The target is UPF0342 protein HPY66_3350 from Bacillota, or possibly one domain of it: MNPYDIAHQLARTLKDSPEYKEYRELKKVVDADEEKKKIVEDFRKKQYELQTMKAMGQDIGEGEMEKLHYLYNLASMDENIKSLIRAEQRLGQLLTDIYKIIGDALKPEEQI

The starting binder is a nanobody, numbered straight along its chain rather than by an antibody scheme: EVQLVESGGGLVQAGGSLRLSCVASGITISGNLLAWYRQPPGNERDWVATIIQILLYYADSVKGRFTVSRDNAKNTLYLQMNSLEPEDTATYYCWDGLDNIWGQGTLVTVSS

The two are predicted to dock like this:
């Protein structure tokens, strides 16, 4: 069985995982509510703006960070948005663990 | 129940260093927006530093002197404070933006 066949099997397993299913269900719930969808979009937009400013070498003002904290706090007050953020974290950790397994297997030198 | 507990504060002379810890219990903090704030005596809380995933942000007053980090295995947020100044005297708090939970604080006193 070649690596591409195994990768397709892994992809199917990931789509059936509790982590992915939970994420997909919560994303549907949040995206179906325009008020909740806008809250998430505002937070993501601000996060992208700060990432772009940092990448361009611009200073991040304290007012900009306070606005990000406010939007994040606002998002966290809704139980479904909060659960979506947690589901994203769990799915992300699962993927990171898989990448680490692959990366560790391919290291040609001893790691300490 | 989510709980944050800060430690590592104390009395230090100007130019010295301290490392603060914030141990979380009740949740895994990987990926969360986490922040350090400080409250100087008789003043309001001021933002110090934020970590969200791998992105690090610092207030201008501490940039280059303070370093925030996270140890996911220990579920702990750190603040390494170097080149301390009397103006850094404050109670330091950690904040979990996802759950909107504050620690109880740890006092740092910097003498001249």
């Amino acid at each position: 069985m070649n690596p591409y066949d195994i990768a397709h099997q892994l992809a199917r397993t990931l789509k059936d995982s509790p982590e992915y299913k939970e994420y997909r269900e919560l994303k549907k719930v949040v995206d179906a509510d325009e008020e909740k969808k806008k809250i998430v979009e505002d937070f993501r937009k601000k996060q992208y703006e700060l990432q772009t400013m940092k990448a361009m070498g611009q200073d991040i003002g304290e007012g900009e960070m306070e606005k990000l904290h406010y939007l994040y706090n606002l998002a966290s007050m809704d139980e479904n948005i909060k659960s979506l953020i947690r589901a994203e974290q769990r799915l992300g950790q699962l993927l990171t663990d898989i990448y680490k397994i692959i990366g560790d297997a391919l290291k040609p030198e001893e790691q300490i | 129940e989510v709980q944050l507990v800060e430690s590592g504060g104390g009395l230090v002379q100007a130019g010295g260093s301290l490392r603060l810890s914030c141990v979380a219990s009740g949740i895994t903090i990987s990926g969360n927006l986490l922040a350090w704030y400080r409250q100087p005596p008789g003043n309001e809380r001021d933002w110090v530093a934020t970590i969200i995933q791998i992105l690090l942000y610092y207030a201008d007053s501490v940039k280059g002197r303070f370093t925030v980090s996270r140890d996911n295995a220990k579920n702990t947020l750190y603040l390494q404070m170097n080149s301390l100044e009397p103006e850094d005297t404050a109670t330091y708090y950690c904040w979990d933006g996802l759950d909107n939970i504050w620690g109880q604080g740890t006092l740092v006193t910097v003498s001249s």

The site is mostly helical, with Asp59 and Ile60 in a loop. The binder's CDR2 lies against the target's Leu50, Gln51, Lys54, Ile60 and Met65. In the middle, the target's His69 meets the binder's Leu33, Tyr37, Thr50 and Trp95. Beyond that, CDR3 reaches the target's Tyr72, Ser76, Ile85 and the positively charged Lys82 and Arg86.

Every structure and binding change here is computed by a model, not measured. Each variant is made from, and compared with, the best design so far, called the reference. Edited positions always belong to the binder.

We begin with glycine 31 to methionine and leucine 98 to isoleucine, and predicted binding goes down. In CDR1, Met31 packs against the target's Gln89, which glycine only grazes. In CDR3, Ile98 keeps the target's Tyr72, Lys82 and Ile85 but lets go of Ser76 and Arg86. Isoleucine branches closer to the backbone than leucine and may fit this patch less well, though either edit could be responsible.

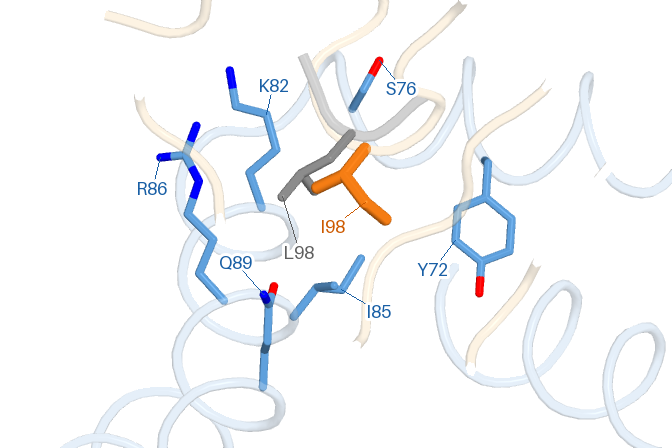
Leucine 98 to isoleucine near the target's Tyr72, Ser76, Lys82, Ile85 and Arg86, with the old side chain gray, the new one orange and target residues blue. These views use one predicted model apiece and draw its polar contacts as dashes; some don't hold up in repeat predictions, and the text doesn't count them.

Leucine 33 to tryptophan with tryptophan 95 to asparagine probably makes a far worse binder. The model cannot place this variant reliably, so there are no new contacts to read. In the reference, Leu33 of CDR1 rests on the target's Leu68, His69 and Tyr72, and Trp95 of CDR3 also leans on His69. Adding bulk on one side of that histidine while removing a ring from the other plausibly spoils the fit.

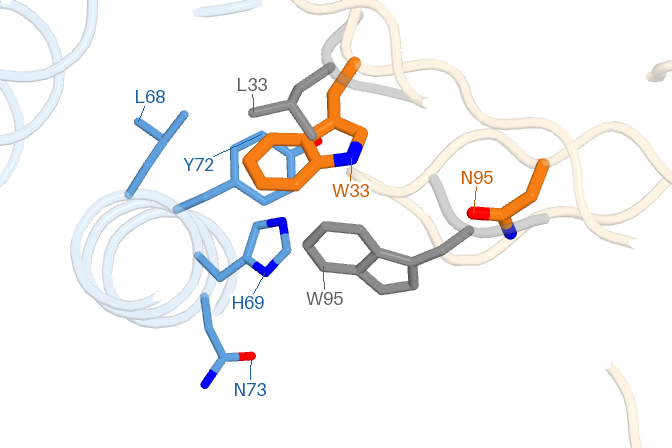
Leucine 33 to tryptophan and tryptophan 95 to asparagine, with the target's Leu68, His69, Tyr72 and Asn73.

With glycine 31 to asparagine and alanine 35 to serine, both in CDR1, the binder likely ranks below the reference. Asn31 gains a hydrogen bond to the target's Gln93, while Ser35, like alanine, hardly reaches His69. The binder's Asn100 also gains a bond to Asn73, but its backbone loses bonds to Tyr72 and Ser76. Both replacements of Gly31 have now added a contact in a variant that fares worse, so its small size or flexibility may matter, though neither edit stands alone.

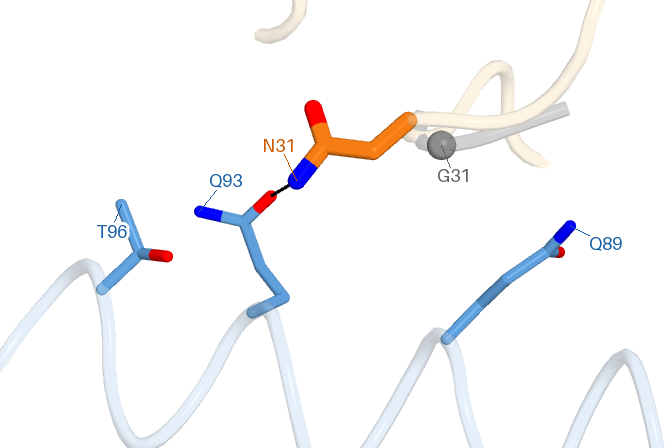
Glycine 31 to asparagine, with the target's Gln89, Gln93 and Thr96.

Per the model, threonine 50 to serine probably leaves recognition of the target intact. Thr50 in CDR2 packs on the target's Met65 and His69 and hydrogen-bonds to the histidine, whereas serine just brushes Met65. The same backbone bonds to Tyr72 and Ser76 disappear and the same bond to Asn73 appears, so those shifts alone are unlikely to explain the previous result. The reference keeps threonine.

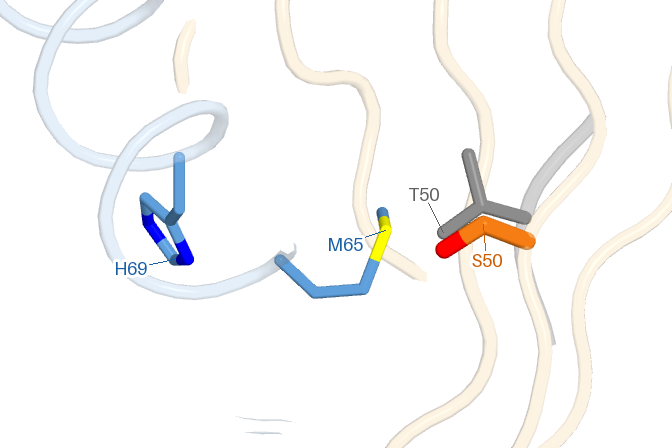
Threonine 50 to serine, with the target's Met65 and His69.

Changing leucine 33 to aspartate is expected to leave an about equally good binder. Aspartate gives up packing on the target's Leu68 and His69, stays against Tyr72, and hydrogen-bonds to both Tyr72 and Gln89. These polar contacts may repay the lost hydrophobic ones. With no clear gain, leucine stays.

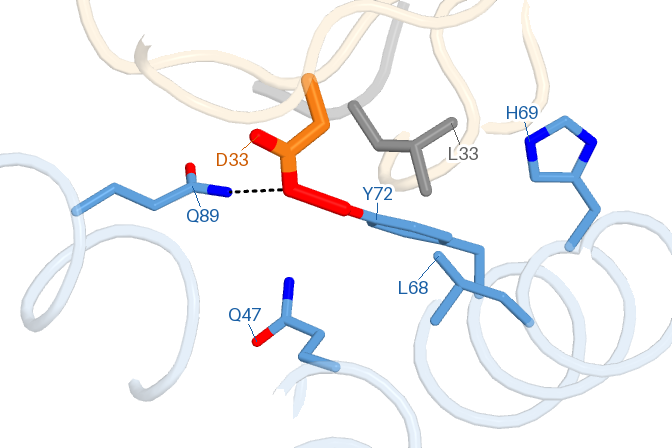
Leucine 33 to aspartate, with the target's Leu68, His69, Tyr72 and Gln89.

When serine 30 to methionine is paired with leucine 98 to isoleucine, modelled binding falls. Ser30 in CDR1 has only a marginal contact with the target's Gln89, while Leu98 is well engaged. The variant has no trustworthy pose to inspect. Ile98 is common to two unfavorable pairs, which makes it a suspect without settling the matter.

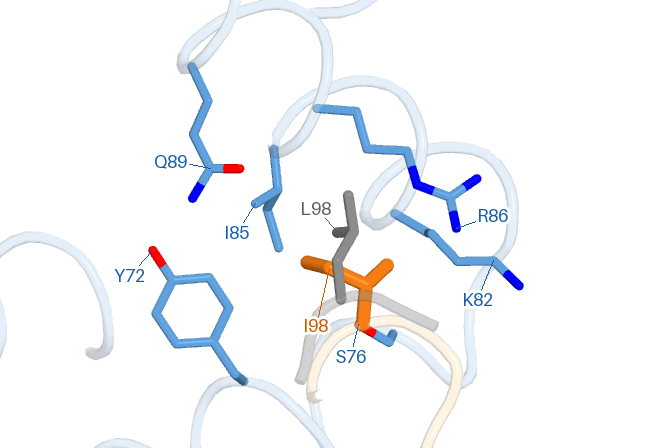
Leucine 98 to isoleucine, with the target's Tyr72, Ser76, Lys82, Ile85 and Arg86.

Leucine 56 to tyrosine is probably a neutral change for binding. This CDR2 residue hydrogen-bonds to the target's Lys54 through its backbone, before and after the edit. A contact made by the main chain can survive a very different side chain, which likely explains the tolerance. The reference is unchanged.

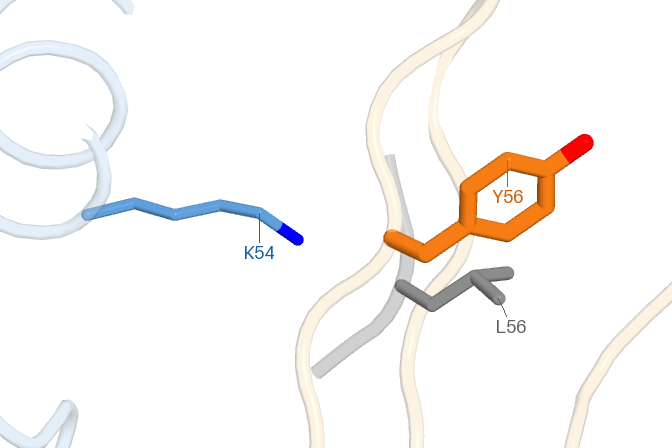
Leucine 56 to tyrosine, with the target's Lys54.

With leucine 55 to aspartate, the design ranks above the reference in predicted binding. Leucine at this CDR2 position simply packs against the target's Gln51. Aspartate keeps that packing and adds a hydrogen bond, and the binder's nearby Gln53 gains one to the target's Gln47. A short carboxylate, which can accept a bond from a glutamine amide, seems well suited to this polar stretch. Asp55 is carried forward.

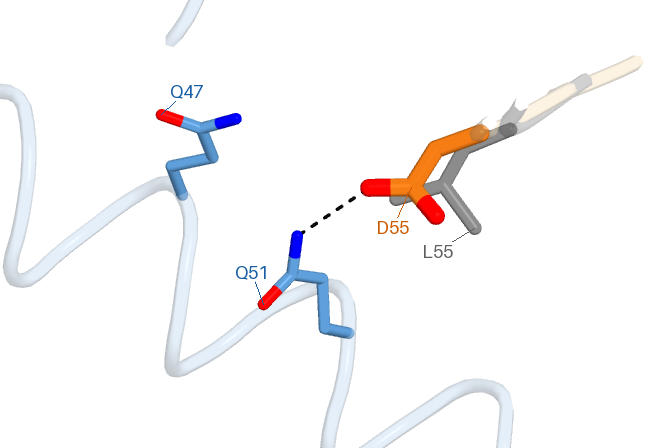
Leucine 55 to aspartate, with the target's Gln47 and Gln51.

According to the model, asparagine 32 to serine leaves recognition much as it is. Asn32 in CDR1 hydrogen-bonds to the target's Gln89, while the shorter serine only skims Tyr72. The binder's Ile52 also slips off the target's Phe43. Neither contact appears essential here, and Asn32 is kept.

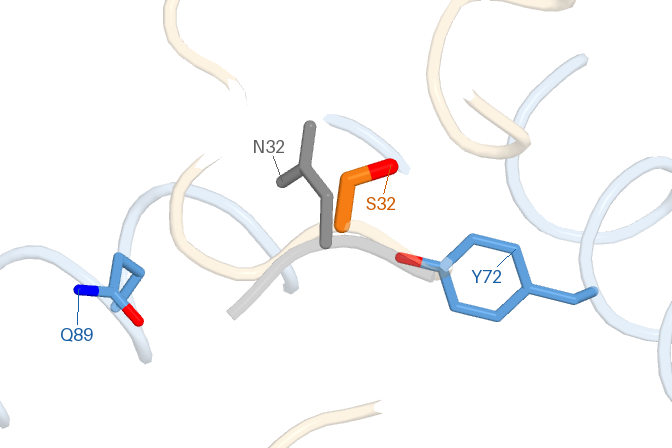
Asparagine 32 to serine, with the target's Tyr72 and Gln89.

Making isoleucine 52 to phenylalanine together with tyrosine 57 to tryptophan should, by the prediction, give a stronger binder. Both sit in CDR2. Phe52 keeps isoleucine's contacts with the target's Phe43 and Tyr72 and adds Gln47. Trp57 keeps tyrosine's contacts with Leu50, Lys54, Ile60 and Met65 and extends to Leu68. The larger rings probably cover this largely hydrophobic surface more fully, though we cannot divide the credit. Both edits enter the reference.

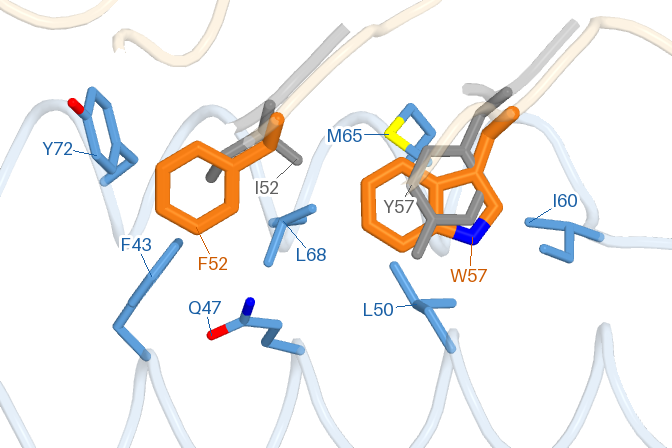
Tyrosine 57 to tryptophan and isoleucine 52 to phenylalanine, with the target's Phe43, Gln47, Leu50, Ile60, Met65, Leu68 and Tyr72.

On changing leucine 33 to phenylalanine, computed binding drops. The ring touches the same target residues that leucine now does: Phe43, Leu68, His69 and Tyr72. Meanwhile, the binder's framework residue Tyr37 loses a hydrogen bond to the target's Glu66. The extra bulk may nudge the binder out of position. Size would fit all three substitutions here, since the smaller aspartate is tolerated and tryptophan belongs to a pair that fares much worse.

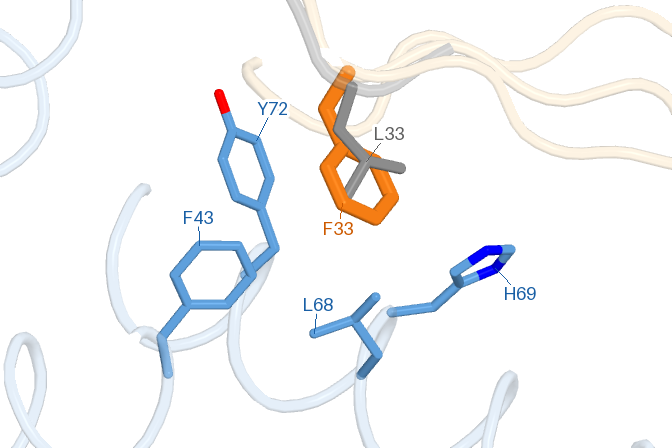
Leucine 33 to phenylalanine, with the target's Phe43, Leu68, His69 and Tyr72.

Aspartate 55 to leucine with leucine 98 to arginine probably makes little difference to binding. Leu55 packs on the target's Gln47 and Gln51 without the hydrogen bond. Arg98 packs on Tyr72 and Lys82 but loses Ile85 and brings positive charge close to Lys82 and Arg86, and the binder's Asp99 loses its salt bridge to Arg86. We might expect a penalty. New contacts from the binder's Leu33, Gln53 and Trp57 may compensate, but the explanation is uncertain. Neither edit is kept.

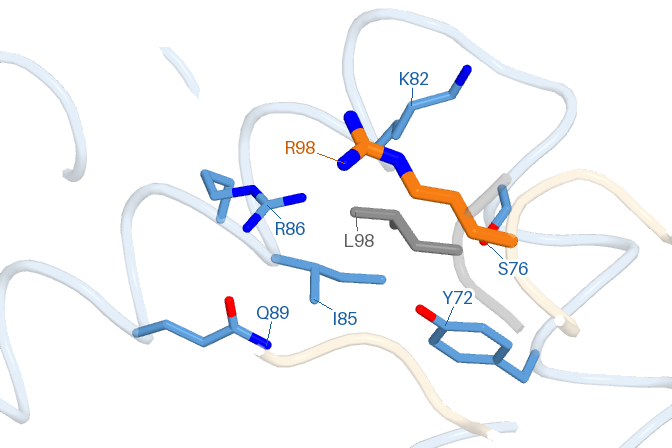
Leucine 98 to arginine, with the target's Tyr72, Lys82, Ile85 and Arg86.

With phenylalanine 52 to lysine and leucine 98 to methionine, the binder likely outranks the reference. Lysine's long carbon chain still packs on the target's Phe43, Gln47 and Tyr72, and its amino group adds a hydrogen bond to Gln47. Leu98 in this reference packs on Tyr72, Lys82 and Ile85, and the flexible methionine spreads to Ser76 and Arg86 as well. These gains seem to outweigh losing a backbone bond to Ser76 and the salt bridge from the binder's Asp99 to Arg86. The two edits are adopted together, with their separate contributions unknown.

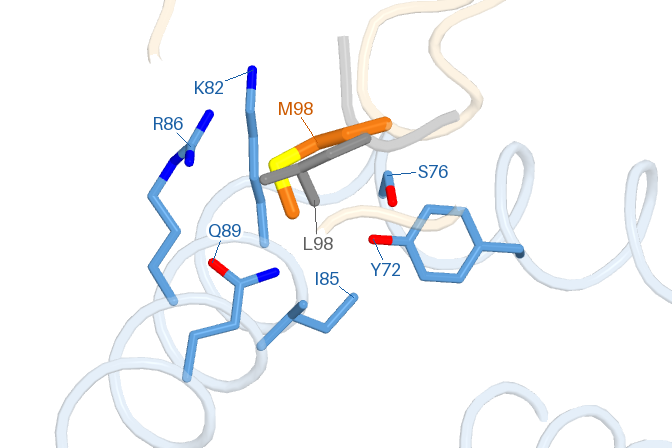
Leucine 98 to methionine, with the target's Tyr72, Ser76, Lys82, Ile85 and Arg86.

Per the model, tryptophan 57 to histidine with tryptophan 95 to glutamine severely impairs recognition, and no dependable pose emerges. In the reference, Trp57 covers the target's patch from Leu50 to Leu68, and Trp95 rests on His69. Two smaller, more polar side chains presumably cannot replace that much packing surface.

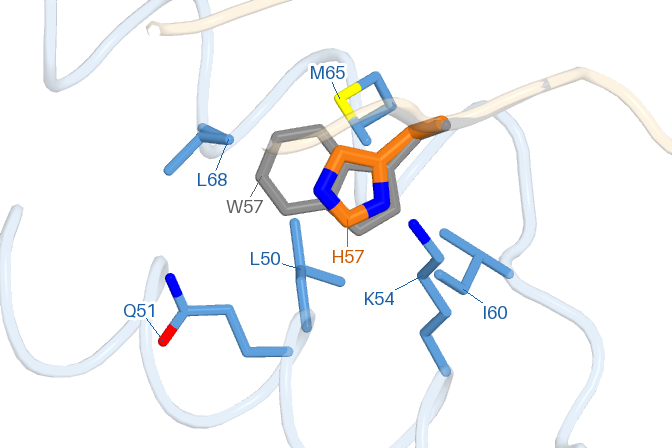
Tryptophan 57 to histidine, laid onto the reference's pose, with the target's Leu50, Lys54, Ile60, Met65 and Leu68.

Combining aspartate 55 to tyrosine with tryptophan 95 to glutamine is predicted to leave a weaker binder. Tyr55 packs on the target's Gln47 and Gln51 but lacks aspartate's hydrogen bond, and Gln95 scarcely contacts His69. Despite some new contacts elsewhere, the binder's Tyr37 loses its bond to His69 and Lys52 comes away from Gln47. The same Gln95 edit accompanies a milder decline here, which suggests that replacing Trp57 contributes to the previous, larger one.

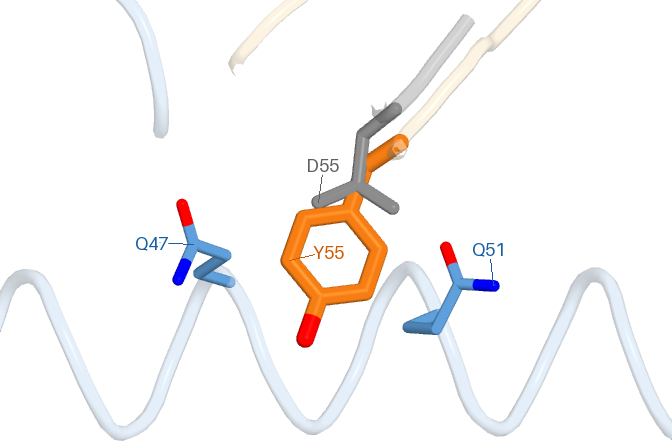
Aspartate 55 to tyrosine, with the target's Gln47 and Gln51.

With aspartate 55 to histidine and methionine 98 to glutamine, predicted binding falls steeply. His55 still packs on and hydrogen-bonds to the target's Gln51, so that bond is no guarantee of a good result. Gln98 gains a bond to Arg86 but keeps packing only on Tyr72 and Lys82. The binder's Asn32, Trp47 and Lys52 each lose a hydrogen bond too. Poorer packing at 98 may contribute, but arginine packs just as narrowly in a neutral pair, so the disruption elsewhere may matter as well.

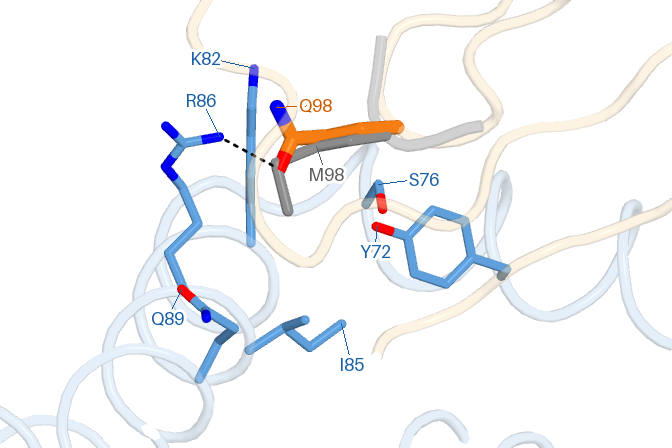
Methionine 98 to glutamine, with the target's Tyr72, Ser76, Lys82, Ile85 and Arg86.

Methionine 98 to tryptophan, on its own, probably makes a much worse binder. Trp98 still packs on the target's Tyr72, Lys82, Ile85 and Arg86 and makes a backbone bond to Ser76, so locally it looks reasonable. Farther off, the binder's Asn32 loses its bond to Gln89, and Lys52 loses both its bond and its packing with Gln47. The big, rigid ring may fit only by shifting the other loops.

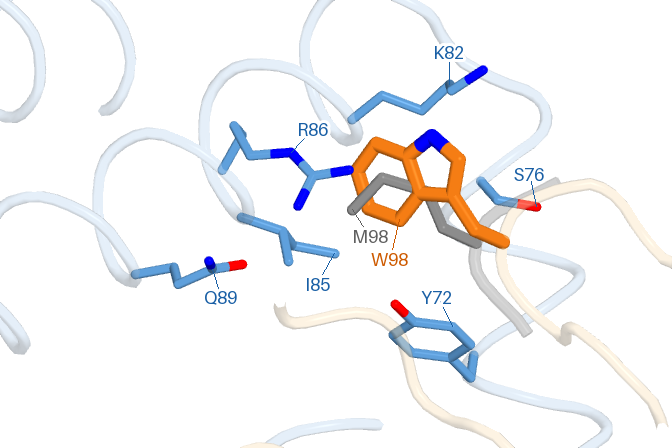
Methionine 98 to tryptophan, with the target's Tyr72, Ser76, Lys82, Ile85 and Arg86.

The best design overall carries Lys52, Asp55, Trp57 and Met98. It has a confidently modelled interface and is predicted to bind far better than the start: EVQLVESGGGLVQAGGSLRLSCVASGITISGNLLAWYRQPPGNERDWVATIKQIDLWYADSVKGRFTVSRDNAKNTLYLQMNSLEPEDTATYYCWDGMDNIWGQGTLVTVSS

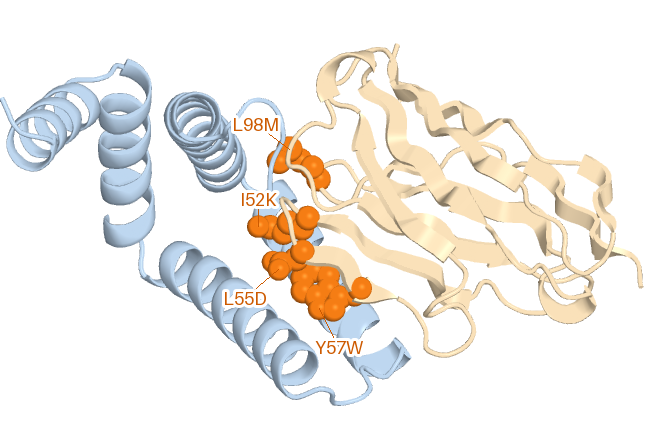
The whole final complex, with the target pale blue, the binder pale orange and the side chains that differ from the start as orange spheres.

The predictions favor a large aromatic at binder position 57, covering the target's Leu50, Ile60, Met65 and Leu68. They favor a small acidic residue at 55 facing Gln51, and a side chain at 52 that can lie along Phe43 and Tyr72 while reaching Gln47, as lysine does. At 98, a flexible, moderately sized hydrophobic chain such as methionine suits the patch formed by Tyr72, Ser76, Lys82, Ile85 and Arg86. Of these four substitutions, only Asp55 is tested alone.

Around the target's His69, the predictions favor keeping the binder's Trp95 and a residue no larger than leucine at 33. The binder's Tyr37 bonding to Glu66 and His69, Trp47 packing on Glu62 and Met65, and Asp99 pairing with Lys82 also support the modelled interface, although they are never edited. Positions 32, 50 and 56 tolerate the substitutions tried.

The clearest things to avoid are phenylalanine at 33 and tryptophan at 98. On the weaker evidence of paired edits, the predictions also disfavor replacing Gly31, Trp57 or Trp95, putting a ring at 55, and using isoleucine or glutamine at 98.